Reshaping a nanobody against a 2Fe-2S ferredoxin domain

The surface this nanobody covers runs from a short helix bearing a tryptophan, across neighboring loops and a strand, to the start of the target chain, with two glutamates at one edge. It belongs to a 2Fe-2S ferredoxin-type domain-containing protein from Actinomycetota. All structures and binding effects described here are computed predictions, not measurements.

Target sequence: MSSMVRVTFDPPGLSVDVAPGTTILEAAWAAGVNILATCAGRGTCGNCAVRLLEGEPGRIRPTPKAVLLPKGMYLACLVEVETPITVRARHLVRLPGSSPQ

Starting nanobody: QVQLQESGGGLVQAGGSLTLSCAVSGLTLIHALMGWFRQAPGKEREFVAAIRWFSGRTYYTDSVKGRFTISRDNAKNTVFLQMNSLKPEDTAVYYCAATDNGAYVNPDRPESYQYWGQGTQVTVSS

Predicted complex (target, then binder):
């Protein structure tokens, strides 16, 4: 049995506790944080990119043709969390009544 | 309404292979955690394998690692369990299980899963 892992999104300051091996993108959906992911998690569009603010990236799934990112940035759809982290999304999907930064 | 339909069970000689399938309807799969469990006569239901639908991340109980492979086909809404190098100890009713709150739950616990199939018998002869 594995302990849950806290993932924090800043902005908007929301956190969720998820099972280890959950991707950052899945954690965002669980937390109600709408990260843009036009390639449906294939890693090819770069729109799910997050900056790691605190903690360590977990396991990064190898995916053919994943886009390259600057140091300190990761594709939320490909990072499986193992320990607590805080991340900043590059792009948030606008929702009715929401106030993205 | 969620339905899980297992197929592919049967009788096979030790060392042989089978592929189980589980067709899923009525569930939004992108958030799903899918699992296979098995129950031999007189034993508790035990975890075999699980897969997170979105990422494809897999989990296996130790006794099947290297022999069994769980996978899914997005186009068919179907989960598979490829079972190789089968042993008499693998004889059981195999159940497909699903839940749409997979991020919040441990994959190896039966209580994590909201929906269950009817089961398919796998019998491995010596």

Residues are numbered sequentially along each chain, not by an antibody scheme. The nanobody's first binding loop, CDR1, rests on target W29. CDR2 sets F54 against the same helix and forms salt bridges from R57 to target E80 and E82, while CDR3 reaches toward the target's N-terminus. Each candidate adds mutations to the parent sequence, the best nanobody so far.

What is the expected outcome of R52L/G56S in CDR2, where R52 grazes target A19 through T22 and E26, and G56 has no steady contact? Predicted binding is much diminished. The candidate cannot be placed reliably on the target. Losing a positive charge near E26 may matter, as may replacing a glycine, which allows backbone turns that other residues resist.

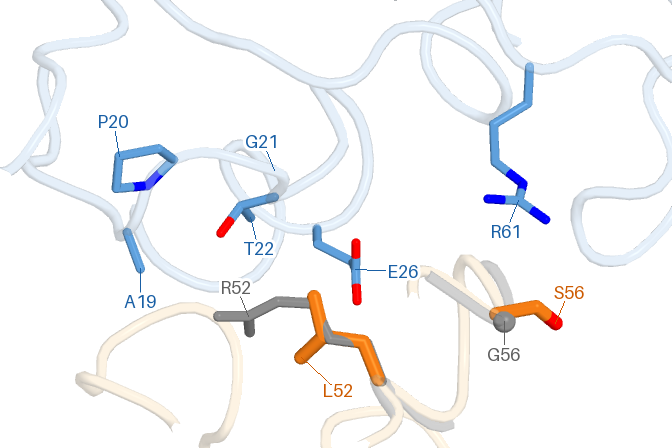
R52L/G56S overlaid on the parent's pose near target A19 to T22, E26 and R61, with old side chains gray, new ones orange and target residues blue. Throughout, dashed lines are the polar contacts of just the one model drawn; the text goes by what most predictions agree on, which may be fewer bonds.

What consequence does G56I/V105L have, replacing that glycine and a CDR3 valine that brushes target M4 and A19? Predicted binding becomes far weaker, and no dependable complex emerges. Branched isoleucine may strain the CDR2 turn, though the larger leucine could also be responsible.

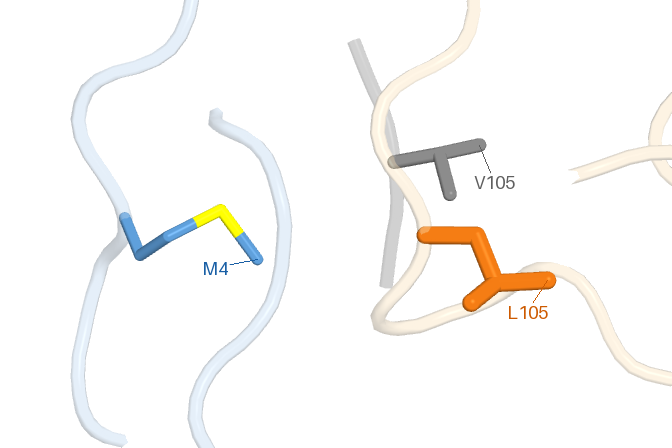
V105L beside target M4.

Does R52T/Y104I sacrifice modelled binding strength, given that R52 touches lightly but Y104 lies against target V16 and A30 and hydrogen-bonds to the A30 backbone? No, predicted strength is about preserved, and the parent sequence stays. Both new residues only skim the target. Binder S55 gains hydrogen bonds to target E26, while R57 stops packing against target E80. Gains may offset losses, and neither original side chain appears indispensable here.

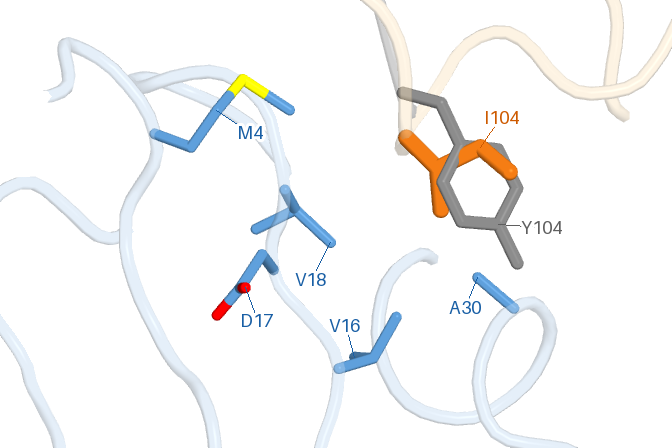
Y104I among target M4, V16, D17, V18 and A30.

Is F54L/Y59N predicted to bind more poorly than its parent, in which F54 nestles among target L25, E26, W29, A40, G41 and C77, and Y59 hydrogen-bonds to the backbone of target P20? Yes, far more poorly in the prediction, with no trustworthy placement. Leucine may underfill the phenylalanine's site, and asparagine may be too short to reach P20.

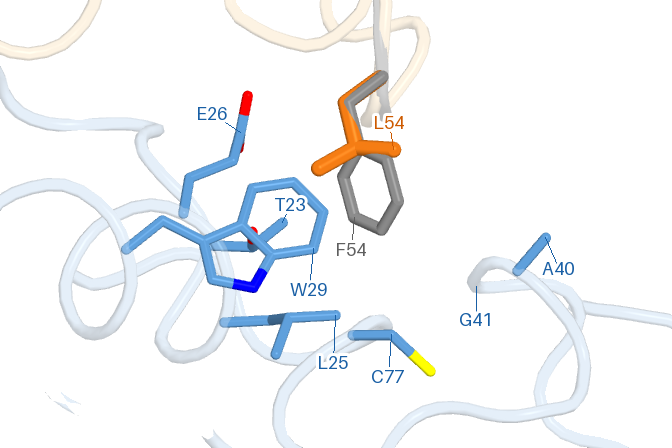
F54L overlaid on the parent's pose among target L25, E26, W29, A40, G41 and C77.

Is S55R/A103R an improvement or a liability, when the backbones of S55 and A103 hydrogen-bond to target R61 and A19, respectively? It is a severe predicted liability, and the binding geometry becomes uncertain. Close backbone contacts may leave little room for arginine, and a positive charge at 55 could repel target R61.

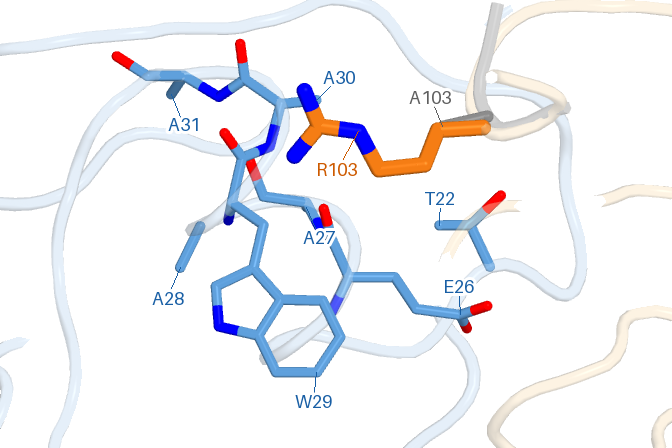
A103R overlaid on the parent's pose near target T22 and E26 to A31.

What should we expect from N101R/N106Y in CDR3, where N101 has no lasting target contact and N106 just reaches target M1, S2 and M4? Improved binding is predicted, and this becomes the parent sequence. Y106 lies against target M1, S3 and M4 and hydrogen-bonds to the M4 backbone. Binder P107 picks up target M1, while Y104 loses its packing against target V16. The new ring plausibly helps by covering the methionine-rich N-terminus. R101 makes no steady contact, but an indirect contribution remains possible.

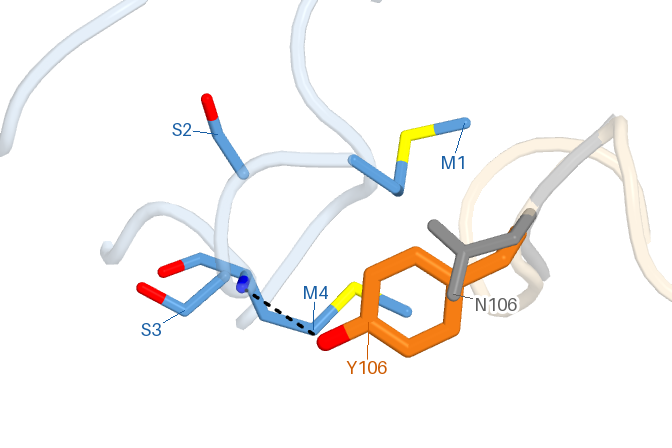
N106Y beside target M1, S2, S3 and M4.

How does I30M/F54L affect binding, with both original residues resting on target W29 and F54 also meeting target L25, E26 and G41? Modelled binding becomes much weaker, without a reliable arrangement of the two proteins. F54L has now fared badly alongside two different mutations, which suggests that the aromatic ring matters, though neither candidate isolates it.

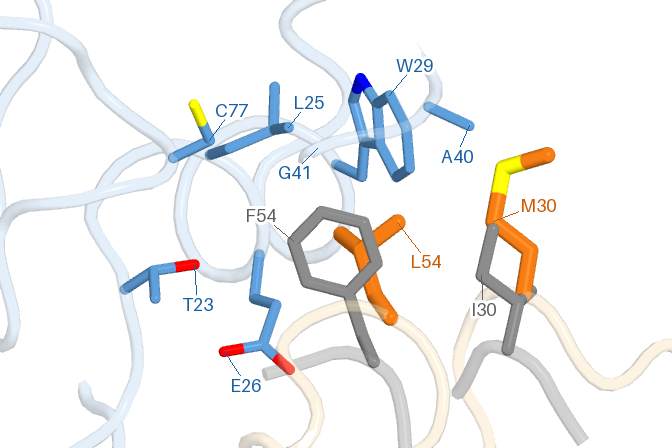
I30M/F54L near target L25, E26, W29, G41 and C77.

Does Y104I/Y106F cost computed binding strength by removing the tyrosines that hydrogen-bond to the backbones of target A30 and M4? No, predicted strength improves, and both mutations carry forward. F106 sits against target S2, S3 and M4, while I104 lightly touches target M4, V16, D17 and A30. The contacts do not readily explain the gain. Perhaps those hydrogen bonds earned little, since a hydroxyl must give up bonds to water to make them.

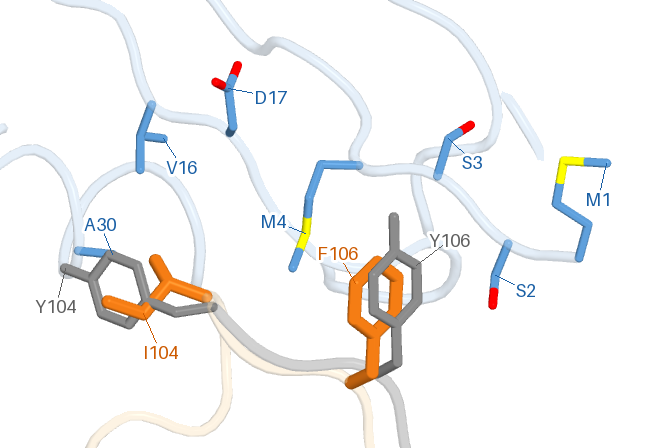
Y104I/Y106F near target M1 to M4, V16, D17 and A30.

Is I30V/R52L expected to be a poorer binder than its parent, now that I30 leans on target W29 and R52 both presses against and hydrogen-bonds to target T22? Yes, the predicted loss is large, and the nanobody finds no convincing position. Leucine's side chain cannot form that hydrogen bond, and the shorter valine may cover less of W29.

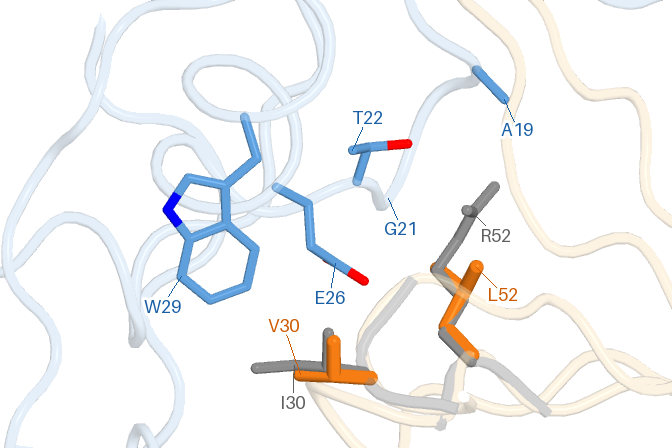
I30V/R52L overlaid on the parent's pose near target T22, E26 and W29.

Does R52Y/F106Y help or hurt, changing the arginine at target T22 and the ring on target S2, S3 and M4? It is predicted to hurt badly, leaving no reliable contacts to inspect. An earlier parent accommodates tyrosine at 106, so suspicion falls on position 52. With threonine tolerated there in one candidate, a bulky, less polar replacement seems a likelier problem than lost charge alone.

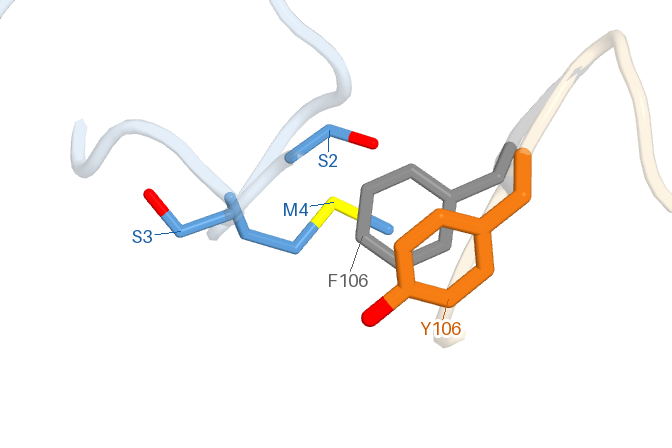
F106Y overlaid on the parent's pose beside target S2, S3 and M4.

What is the likely outcome of H31L/F54H, where H31 contacts target W29 and F54 fills the site lined by target L25, W29 and C77? Greatly diminished binding is expected. Yet L31 still meets W29, H54 keeps most of the ring's neighbors and hydrogen-bonds to target T23, and binder A103 gains contact with target E26. These contacts do not explain the drop, though burying polar histidine in a largely nonpolar site may be costly.

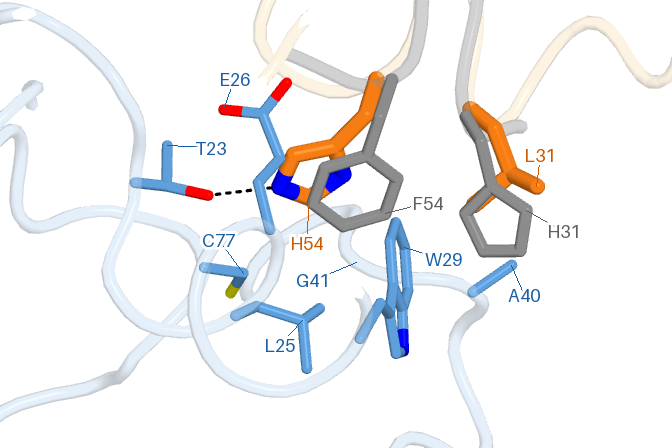
H31L/F54H near target T23, L25, E26, W29 and C77.

What does R52S/Y59V do to binding, replacing the side chains that hydrogen-bond to target T22 and the backbone of target P20? Computed binding becomes far weaker, with no well-defined complex. Valine cannot reproduce the tyrosine's bond and serine has much less reach than arginine, so CDR2 may lose its hold on this target loop.

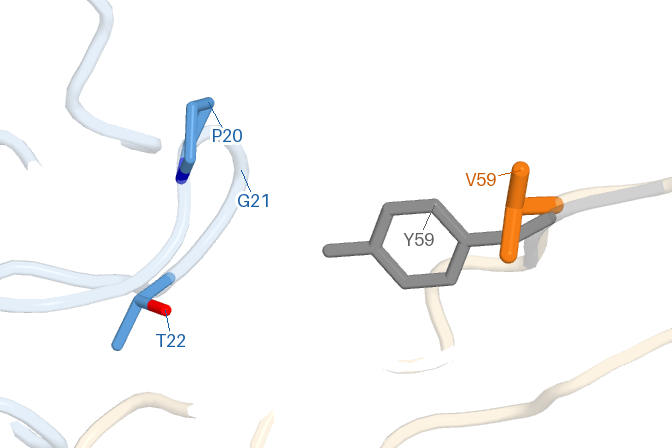
Y59V overlaid on the parent's pose beside target P20, G21 and T22.

Is modelled strength sacrificed by H31T/F106M, which swaps out the histidine on target W29 and the phenylalanine on target S2, S3 and M4? No, predicted binding improves, making this the parent sequence. T31 has no steady contact, but M106 settles against target M4, A19 and P20, and binder S55 now packs against target R61. Flexible methionine may fit this nonpolar patch better than a rigid ring, although the credit belongs to the pair.

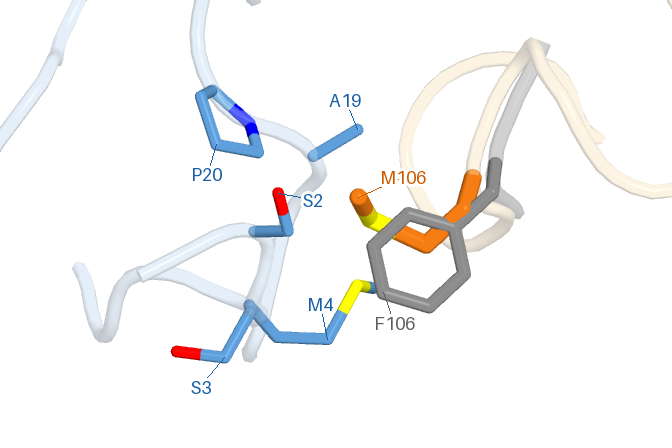
F106M among target S2, S3, M4, A19 and P20.

Is poorer binding to be expected from I30S/M106N, where I30 covers target W29 and M106 spans target M4, A19 and P20? Yes, predicted binding falls steeply. S30 only grazes W29, N106 skims target M1, S2 and M4, and S55 loses its packing against target R61. Smaller polar side chains probably give up hydrophobic contact at both sites.

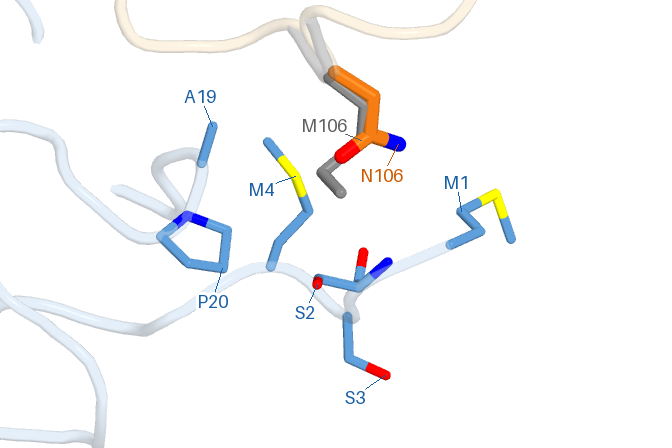
M106N near target M1 to M4, A19 and P20.

Is S55T/M106N an asset or a liability, altering that same methionine and the serine that lies against target R61? It is a major liability in the prediction. T55 still touches R61 but lacks the serine's backbone hydrogen bond, and N106 hardly reaches target M4. Binder R52 and R57 also lose packing against target T22 and E80. The recurrence of M106N points to position 106, though a disturbed CDR2 may contribute.

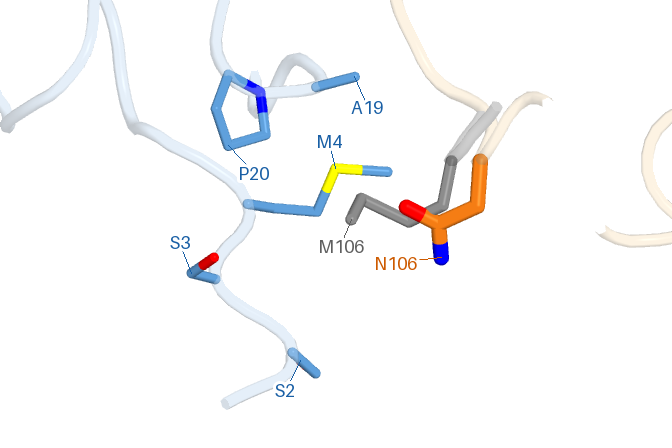
M106N beside target S2, S3, M4, A19 and P20.

What outcome is expected for Y59W/I104H, where Y59 bonds to the backbone of target P20 and I104 brushes target M4, V16, D17 and A30? Much weaker binding is predicted. W59 loses the hydrogen bond and only grazes P20, H104 rests on A30, and binder R52 shifts its packing from target T22 to E26. Tryptophan may be a poor substitute for a well-placed hydroxyl, and histidine may suit its mostly nonpolar neighbors less than isoleucine does.

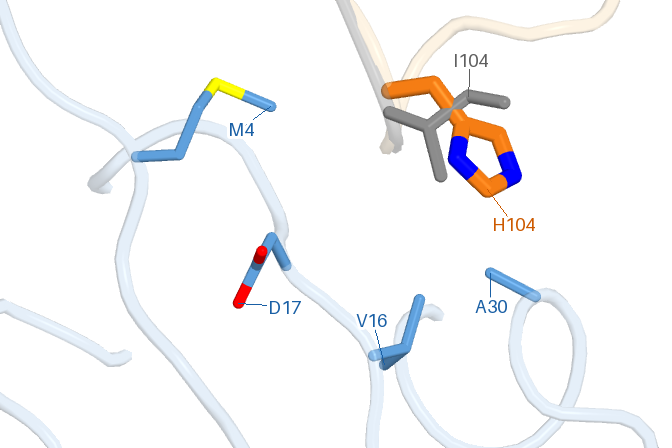
I104H among target M4, V16, D17 and A30.

What follows from I104F/M106D, replacing that lightly engaged isoleucine and the methionine on target M4, A19 and P20? Predicted binding becomes far weaker. F104 packs against target V16 and A30, and A103 gains target V18, but D106 offers only a hydrogen bond to target S3. Binder R52 and S55 lose packing against target T22 and R61. Since earlier parents accommodate an aromatic ring at 104, the charged aspartate is the likelier cause.

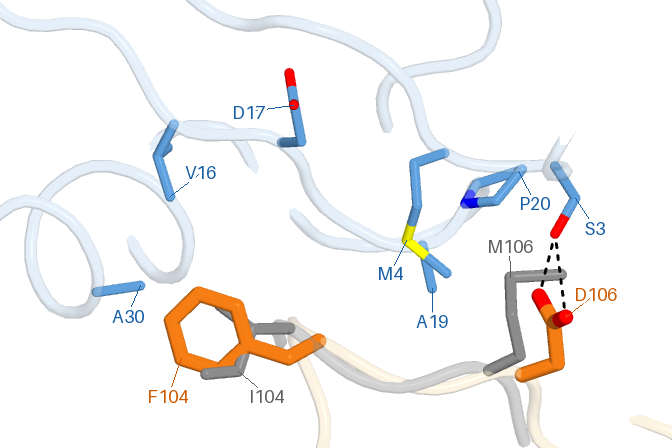
I104F/M106D near target S3, M4, V16, A19, P20 and A30.

The best design overall carries H31T/N101R/Y104I/N106M relative to the start. It is predicted to bind far better than the starting nanobody, and its interface is modelled with confidence.

Final sequence: QVQLQESGGGLVQAGGSLTLSCAVSGLTLITALMGWFRQAPGKEREFVAAIRWFSGRTYYTDSVKGRFTISRDNAKNTVFLQMNSLKPEDTAVYYCAATDRGAIVMPDRPESYQYWGQGTQVTVSS

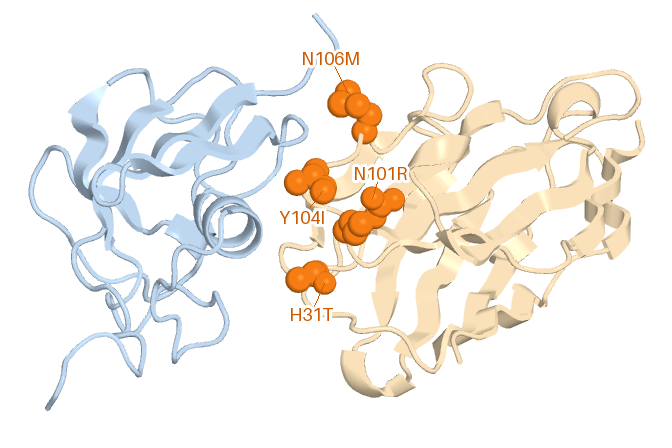
The final complex, with the target pale blue, the nanobody pale orange and side chains that differ from the start as orange spheres.

The predictions favor a binder that keeps phenylalanine at 54 among target L25, W29 and C77, with isoleucine at 30 also covering W29. Polar contacts surround this core: binder R52 with target T22, Y59 with the backbone of target P20, and R57 with target E80 and E82. Small residues at 55 and 103 accompany backbone hydrogen bonds to target R61 and A19.

The clearest room for predicted improvement lies at binder position 106, which favors a sizable hydrophobic side chain, with methionine reaching target M4, A19 and P20 in the best design. Positions 31 and 104 can do without their original rings. The predictions disfavor asparagine or aspartate at 106, leucine or histidine at 54, leucine or tyrosine at 52, added bulk at 55, 56 or 103, and replacement of I30 or Y59. Because every candidate changes two residues, each of these preferences is an inference from paired mutations.